Target, a cytoplasmic protein from Desulfurellales: MKTLFYVLKDPSNTMDYYHLFLNVKDLRKKNYDVKIILEGYATSVVQKMSDKNHPLNAAYEDIKGSIVAVCKGCAIATKSLEAAEAQGLPVIGNLDNHVALEPFIKDGYNIIVF

Starting binder, a nanobody (VHH) numbered sequentially along its chain: QVQLQESGGGLEQPGGSLRLSCATSGVTSGILLTGWYRQAPGKQRELVATFAKSGATNYADFVEGRFTISRDNAKNTVYLQMNGLRPEDTAVYYCHARSGDEEIFRIYNYWGQGTQVTVSS

Computed backbone of the complex, before any changes:
């Protein structure tokens, strides 16, 4: 089962992100292929939740390995590019500085917009 | 496919210095982050330092000011210069590389076999 979380929510939505991370962790434990794309305001998650004092820091660090793309154009706009690069997260701009979804659709992913 | 070869560990006195090396080979163009972790007996493995593709470096709080991570791009080698060694730095040090393949959107983690650093008390 191939699952893509296409994540757009602003990281101020802490309760929503708690549920996202909980389900990502559960699906990974159950051997799902789980991938996360960070787009829009969600690109700032990499800056804000990498802070050790953030209440979701531990959960973020636990699922960070499922992040396969941080949108380049959006990360520039949210001033999160440096944080993404410093963490070794893949910064992707293969569709005019943004992340193309077609490869996931072609590959049969179940896409969940968050 | 990335291979990591560590070297430079050994026995040292408190206040001494060691330089660890991590040579990377194989398909290295996808490497996003290279770094060092350590594991002391009875403890969990912990991050020591990272060197990102962008050139950004990060250090664990316990090593700030004593250790320096650097990269020789011509040799595909990352170094950890360890100065001011203390007995609590005694551990097996592991090289780590995080690699991405953006064509298939996969993340890979590669580990070396480890090198022992021992600081006498």
């Amino acid at each position: 089962m191939k699952t893509l979380f296409y994540v757009l929510k602003d990281p101020s939505n802490t309760m929503d992100y708690y549920h996202l991370f909980l389900n990502v962790k559960d699906l990974r434990k159950k051997n799902y292929d789980v991938k996360i794309i960070l787009e829009g305001y969600a690109t700032s998650v990499v800056q804000k939740m990498s802070d050790k004092n953030h209440p979701l820091n531990a959960a973020y660090e636990d699922i960070k390995g499922s992040i396969v793309a941080v949108c380049k154009g959006c990360a520039i706009a949210t001033k999160s590019l440096e944080a993404a690069e410093a963490q070794g997260l893949p910064v992707i701009g293969n569709l005019d500085n943004h992340v193309a979804l077609e490869p996931f659709i072609k590959d049969g992913y179940n896409i969940i917009v968050f | 496919q990335v291979q990591l070869q560590e070297s430079g560990g050994g026995l040292e006195q408190p206040g001494g210095s060691l330089r660890l090396s991590c040579a990377t080979s194989g398909v290295t163009s996808g490497i996003l982050l290279t770094g060092w972790y350590r594991q002391a007996p009875g403890k969990q493995r912990e991050l020591v330092a990272t060197f990102a593709k962008s050139g950004a470096t990060n250090y664990a709080d316990f090593v700030e000011g004593r250790f320096t991570i650097s990269r020789d791009n011509a040799k595909n080698t990352v170094y950890l210069q360890m100065n001011g060694l203390r007995p609590e730095d005694t551990a097996v040090y592991y090289c780590h590389a995080r690699s991405g393949d953006e064509e298939i959107f996969r993340i890979y983690n590669y580990w070396g076999q480890g090198t022992q650093v021992t600081v006498s008390s």

All structures and binding effects here are computed predictions that only experiments could confirm.

## Step 1: Position 58

The binder's Asn58, in the CDR2 loop, only grazes target Ala86. What happens with the replacement Asn58 to Tyr?

Result: The variant is predicted to bind more weakly, and the starting design remains the running best. Tyr58 makes no lasting contact, so the larger ring seems to find no useful surface.

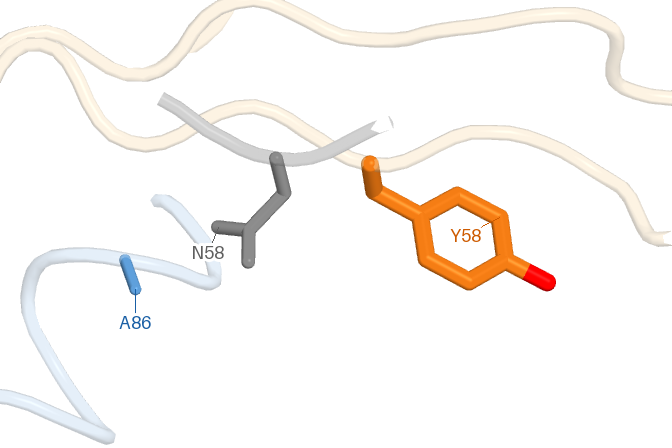
Asn58 to Tyr near target Ala86, with the old side chain gray, the new one orange and the target's residues blue. In every panel, a dashed line is a polar contact in that particular model; the discussion ignores those that don't recur across predictions.

## Step 2: Position 105

In CDR3, binder Phe105 lies against a largely nonpolar patch formed by target Lys35, Val68, Ala69, Ile92, Pro103 and Phe104. How does Phe105 to Ile fare?

Result: It outperforms in silico and becomes the running best. The pose shifts, and Ile105 settles against target Val68, Ile92, Asn94 and Phe104. Binder Arg98 and Glu102 gain hydrogen bonds to the target backbone at Gly65 and Gly93, respectively. A smaller hydrophobic side chain may let this version of the loop sit better.

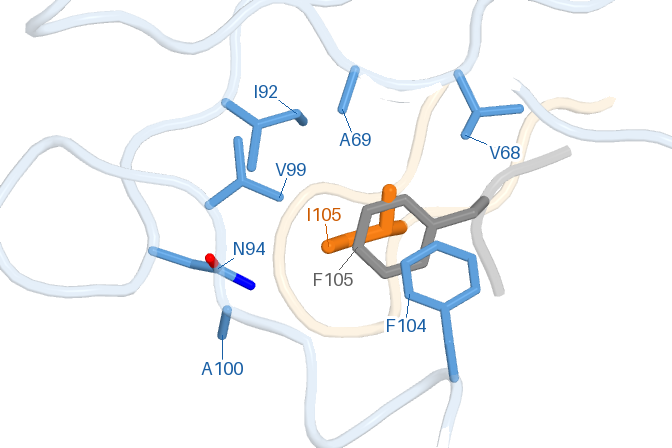
Phe105 to Ile among target residues including Val68, Ile92, Asn94 and Phe104.

## Step 3: Positions 98, 102 and 106

Binder Arg98 hydrogen-bonds to the backbone of target Gly65. Binder Glu102 touches target Ile92 and hydrogen-bonds with Gly93 and Asn94, while binder Arg106 forms a salt bridge with target Asp107. What follows from Arg98 to Lys, Glu102 to Lys and Arg106 to Ser together?

Result: A predicted loss, so none is kept. Lys98 bonds to the backbone of target Gly88 instead, Lys102 retains only the Ile92 contact, and Ser106 has no steady partner. The lost polar interactions probably matter, though no single replacement can be blamed.

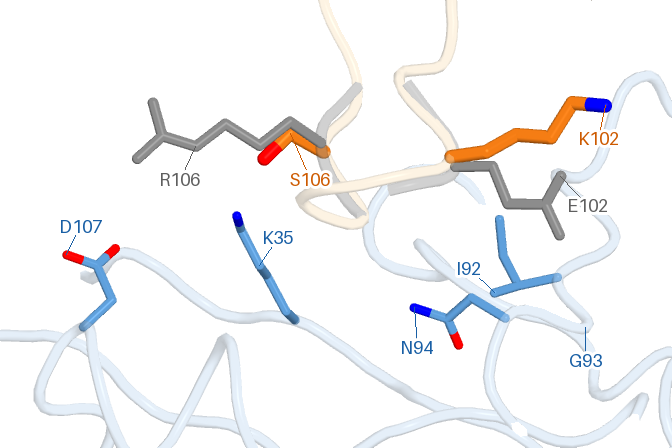
Glu102 to Lys and Arg106 to Ser, with target Lys35, Ile92, Gly93, Asn94 and Asp107.

## Step 4: Position 100

Gly100, in the binder's CDR3, has no stable contact with the target. What does Gly100 to Phe do?

Result: It underperforms in silico and is set aside. Phe100 reaches target Pro90 and Ile92, but the pose shifts. Binder Arg98 trades target Gly65 for the backbone of Gln87, and binder Glu102 no longer rests on target Ile92. The rearrangement may cost more than the ring adds.

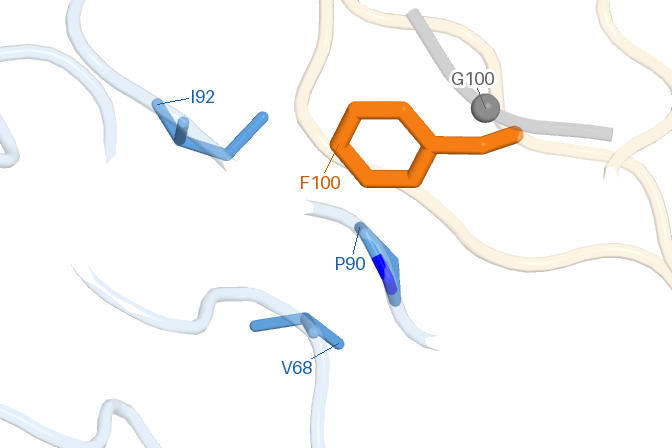
Gly100 to Phe beside target Val68, Pro90 and Ile92.

## Step 5: Positions 32, 106 and 107

Binder Leu32, in CDR1, rests on target Gly88 and Pro90. In CDR3, Arg106 pairs with target Asp107, and Ile107 touches target Val68 and Pro90. How does the design respond to Leu32 to His, Arg106 to Tyr and Ile107 to Glu?

Result: The predicted loss is large, and the running best stands. No reliable pose emerges. Making two hydrophobic contact residues polar while removing a salt bridge is a plausible cause.

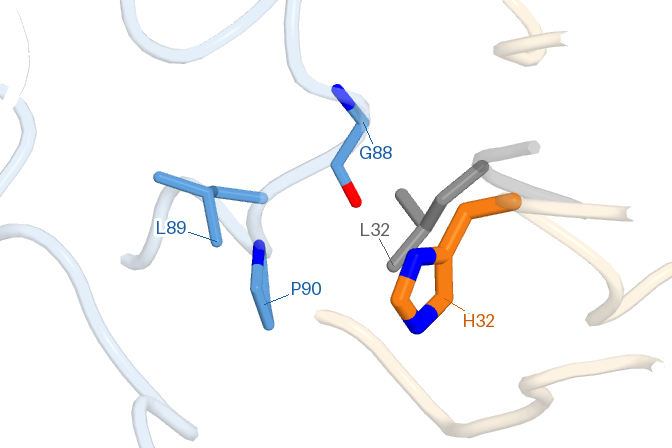
Leu32 to His beside target Gly88, Leu89 and Pro90.

## Step 6: Position 107

Binder Ile107 makes nonpolar contact with target Val68 and Pro90. What is the effect of Ile107 to Asn?

Result: This variant is predicted to bind more tightly, and Asn107 joins Ile105 in the running best. Asn107 still touches target Val68, while binder Arg98 leaves target Gly65 and takes over the contact with Pro90. The benefit may come from that rearrangement, though the contacts alone do not clearly explain it.

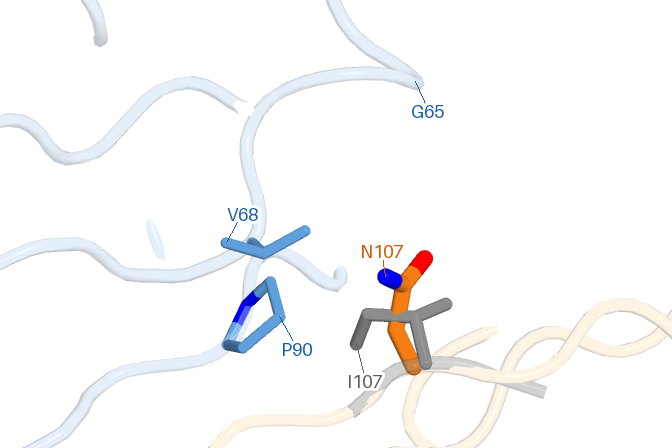
Ile107 to Asn with target Gly65, Val68 and Pro90.

## Step 7: Position 100

Binder Gly100 still lacks a steady partner. With Asn107 in place, how does Gly100 to Phe fare?

Result: Again there is a predicted loss, and glycine stays. Phe100 covers target Val68 and Pro90 in a shifted pose. New contacts include a hydrogen bond from binder Asn107 to the backbone of target Gly65. However, binder Arg98 loses target Ile67 and Pro90, and binder Glu102 loses target Ile92. In this setting, the ring appears to compete with its neighbours.

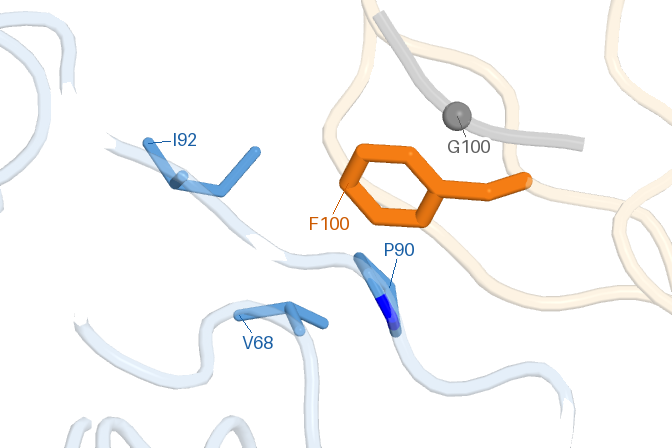
Gly100 to Phe near target Val68, Pro90 and Ile92.

## Step 8: Position 105

Binder Ile105 sits against target Val68, Ile92, Asn94 and Phe104. What comes of Ile105 to Tyr?

Result: It is predicted to bind far more weakly and is not kept. Tyr105 touches more of the patch and hydrogen-bonds to target Asn94 and the backbone of Ala100, while binder Arg98 loses target Pro90. These contacts do not account for so large a loss, a reminder that touching more surface need not help.

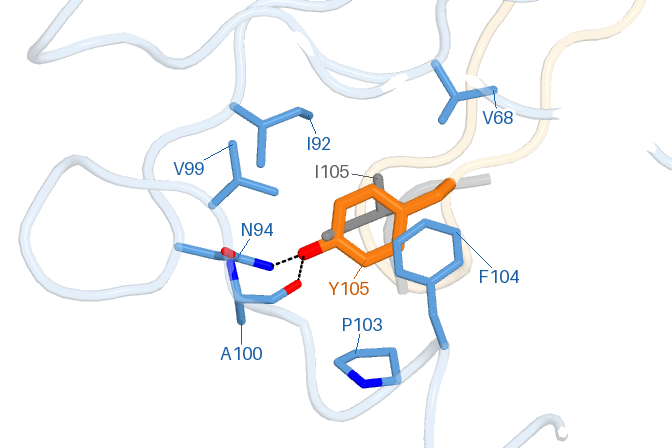
Ile105 to Tyr among target residues including Val68, Asn94, Ala100 and Phe104.

## Step 9: Position 54

Ser54, in the binder's CDR2, touches Glu85 on a target helix. What does Ser54 to Trp bring?

Result: A large predicted loss, leaving the running best unchanged. The binder adopts a different pose, with Trp54 against target Lys35, Val68, Pro103, Phe104 and Tyr109. The bulky ring may fit poorly beside Glu85 and favor the patch that CDR3 had occupied.

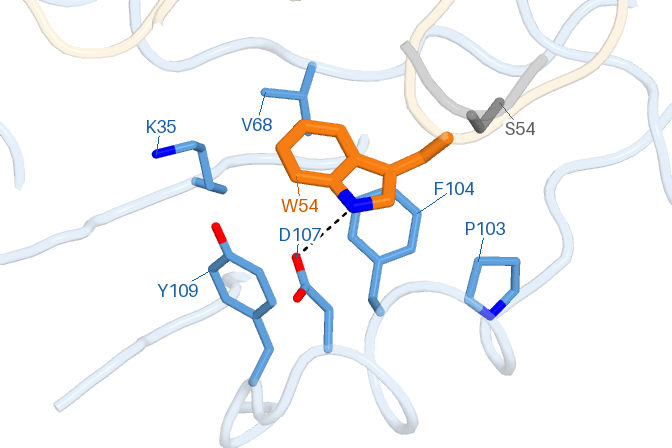
Ser54 to Trp, with the old binder laid onto the new pose, near target Lys35, Val68, Pro103, Phe104, Asp107 and Tyr109.

## Step 10: Positions 54, 56 and 102

Binder Ser54 and Ala56 touch target Glu85 and Ala86, respectively, and binder Glu102 engages the target loop from Ile92 to Asn94. What happens with Ser54 to Asn, Ala56 to Gly and Glu102 to Gly?

Result: The set underperforms in silico by a wide margin and is dropped. Asn54 touches target Glu85 and Ala86, but Gly56 loses steady contact and Gly102 only brushes target Asn94, which binder Ile105 no longer touches. The two glycines probably remove useful surface and may loosen their loops.

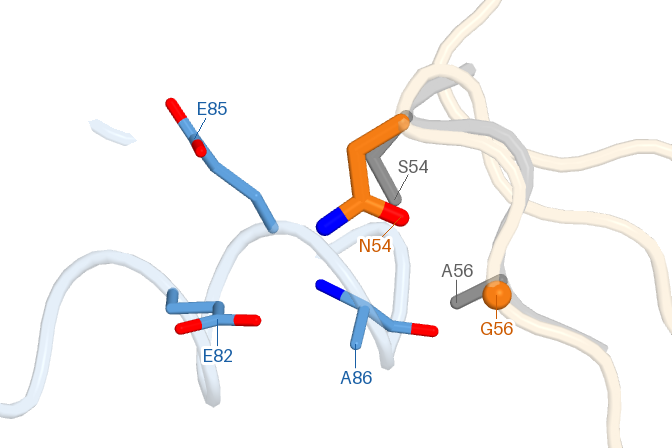
Ser54 to Asn and Ala56 to Gly, with target Glu82, Glu85 and Ala86.

## Step 11: Position 105

Binder Ile105 contacts target Val68, Ile92, Asn94 and Phe104. How does Ile105 to Asp compare?

Result: Predicted binding is much weaker, so isoleucine stays. The binder cannot be placed with confidence. A likely reason is the cost of stripping water from a charged carboxylate to set it on a mostly hydrophobic patch.

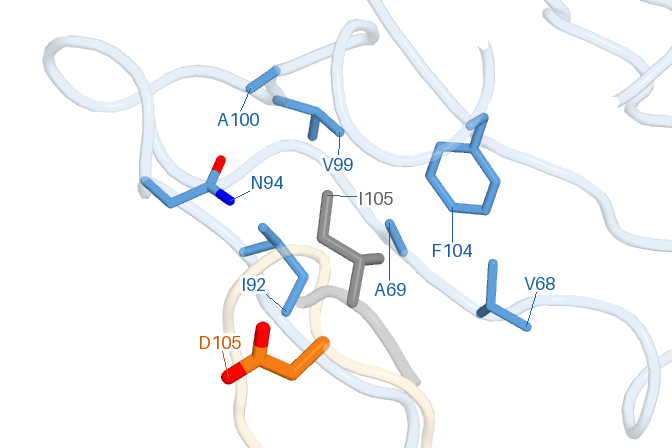
Ile105 to Asp, laid onto the earlier design's pose, near target residues including Val68, Ile92 and Phe104.

## Step 12: Positions 56, 98 and 106

Binder Ala56 touches target Ala86. Binder Arg98 lies on target Pro90 and bonds to the backbone of Ile67, while binder Arg106 now only skims target Asp107. What follows from Ala56 to Ile, Arg98 to Asn and Arg106 to His?

Result: A large predicted loss, and none is carried forward. There is no dependable pose to inspect. Crowding at binder position 56 or a shorter reach at 98 could contribute.

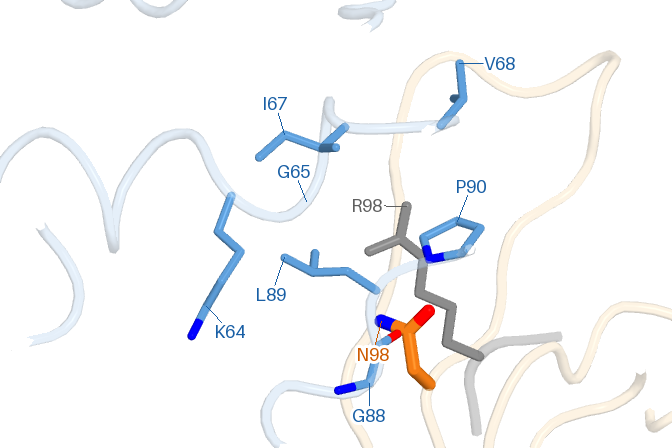
Arg98 to Asn near target residues including Gly65, Ile67 and Pro90.

## Step 13: Position 104

Binder Ile104, in CDR3, makes only glancing contact with target Pro103. What does Ile104 to Leu do?

Result: Predicted binding is essentially unchanged, and the running best keeps Ile104. Leu104 makes the same light contact, and binder Asn107 gains a hydrogen bond to the backbone of target Val68. Exchanging similar side chains at the rim seems to matter little.

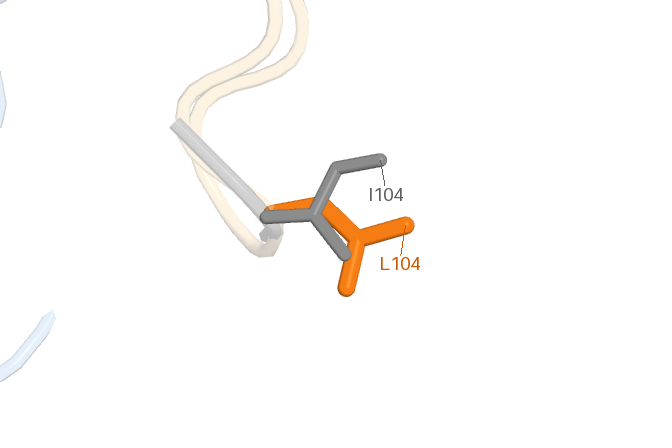
Ile104 to Leu, with no target residue close enough to be drawn.

## Step 14: Positions 33, 59 and 105

Binder Leu33, in CDR1, rests on target Gly88, and Tyr59, in CDR2, grazes target Lys52. Binder Ile105 occupies the patch around target Val68 and Phe104. How do Leu33 to Trp, Tyr59 to Thr and Ile105 to Pro fare?

Result: Together they underperform heavily in silico and are discarded. No trustworthy pose is found. Proline may distort CDR3 and tryptophan may crowd target Gly88, but their effects cannot be separated.

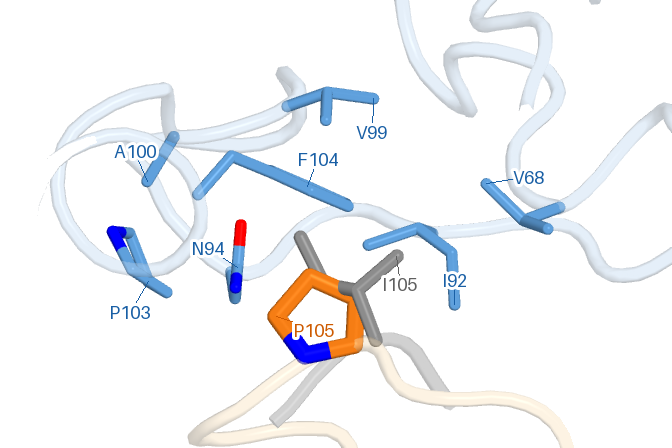
Ile105 to Pro among target residues including Val68, Ile92, Asn94 and Phe104.

## Step 15: Positions 32, 102 and 106

Binder Leu32 touches target Gly88 and Pro90, binder Glu102 holds target Ile92 through Asn94, and binder Arg106 brushes target Asp107. What comes of Leu32 to Tyr, Glu102 to Tyr and Arg106 to Tyr?

Result: The variant is predicted to bind far more weakly, and the running best stands. The variant's pose is uncertain. The added rings may be hard to accommodate, and the hydrogen bonding of Glu102 may be missed.

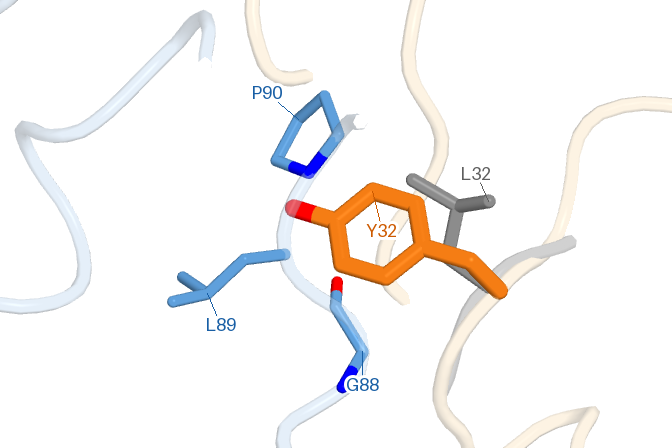
Leu32 to Tyr, laid onto the earlier design's pose, beside target Gly88, Leu89 and Pro90.

## Step 16: Position 105

Binder Ile105 still meets target Val68, Ile92, Asn94 and Phe104. What happens when Ile105 to Phe restores the starting residue alongside binder Asn107?

Result: The predicted loss is large, so Ile105 remains. Phe105 reaches only target Pro103 and Phe104. Binder Asn107 gains a bond to the backbone of target Gly65, but binder Arg98 loses target Pro90. With the loop in this form, the ring appears to sit at the edge of the patch.

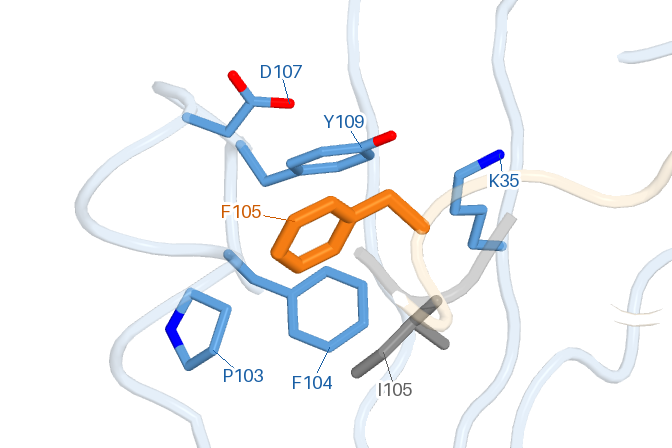
Ile105 to Phe, with the old binder laid onto the new pose, near target Lys35, Pro103, Phe104, Asp107 and Tyr109.

## Step 17: Positions 54, 100 and 105

Binder Ser54 touches target Glu85, binder Gly100 has no steady partner, and binder Ile105 lies on the patch around target Val68 and Phe104. What follows from Ser54 to Lys, Gly100 to Phe and Ile105 to Tyr?

Result: A predicted gain, and all three enter the running best. Lys54 forms a salt bridge with target Glu85, and Phe100 covers target Val68 and Pro90. Tyr105 lies against target Lys35, Val68, Pro103 and Phe104 and hydrogen-bonds to Asn94.

The pose shifts. Binder Arg98 leaves target Ile67 and Pro90 for the backbone of Gln87, binder Asn107 bonds to the backbone of target Gly65, and binder Glu102 comes off target Ile92. Phe100 and Tyr105 each underperform alone, so the rings may suit this pose jointly, or the salt bridge may outweigh their cost. Lys54 is never tried alone, which leaves the credit unassigned.

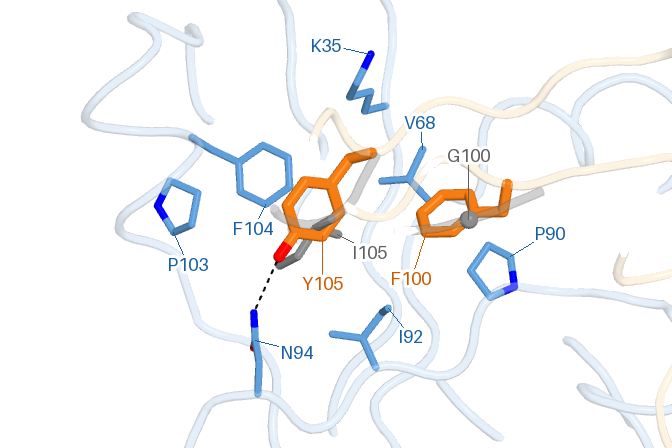
Ile105 to Tyr and Gly100 to Phe, with target residues including Val68, Pro90, Asn94 and Phe104.

## Step 18: Position 28

Thr28, in the binder's CDR1, makes no lasting target contact. What is the effect of Thr28 to Ile?

Result: The variant performs about the same in silico and is not adopted. Ile28 also lacks a steady partner, which probably explains the indifference.

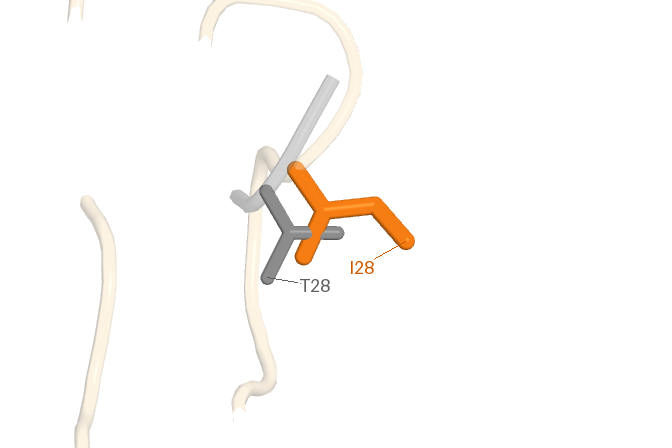
Thr28 to Ile, with no target residue near enough to show.

## The final design

The best design overall comes from step 17. Relative to the start, it carries Ser54 to Lys, Gly100 to Phe, Phe105 to Tyr and Ile107 to Asn. It is predicted to bind far more tightly than the starting binder, with a confidently modelled interface.

Final sequence: QVQLQESGGGLEQPGGSLRLSCATSGVTSGILLTGWYRQAPGKQRELVATFAKKGATNYADFVEGRFTISRDNAKNTVYLQMNGLRPEDTAVYYCHARSFDEEIYRNYNYWGQGTQVTVSS

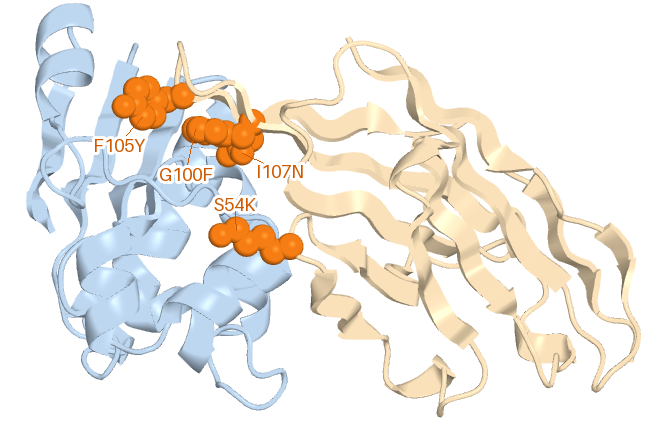
The whole final complex, with the target pale blue, the binder pale orange and the side chains that differ from the start as orange spheres.

## What the predictions favor

The predictions favor hydrophobic CDR3 contact across target Val68, Pro90, Pro103 and Phe104. At binder position 105, isoleucine does best of those tried while position 100 is glycine, and tyrosine is favored only in company with Phe100 and Lys54. Polar groups complete this region: binder Asn107 bonds to the target backbone at Gly65 and Ile67, and binder Arg98 does so at Gln87.

In CDR1, the aliphatic Leu32 and Leu33 cover target Gln87, Gly88 and Pro90. In CDR2, the small Ala52 and Ala56 fit against target Ala86. Opposite charges pair binder Lys54 with target Glu85, and binder framework residue Asp61 with target Lys52.

On the binder, the predictions disfavor aspartate at 105, tryptophan at 54, tyrosine at 58, and an aromatic ring introduced alone at 100 or 105. Combinations that replace Leu32, Leu33, Ala56, Arg98, Glu102 or Arg106 also fare poorly, although the share of each position is unknown.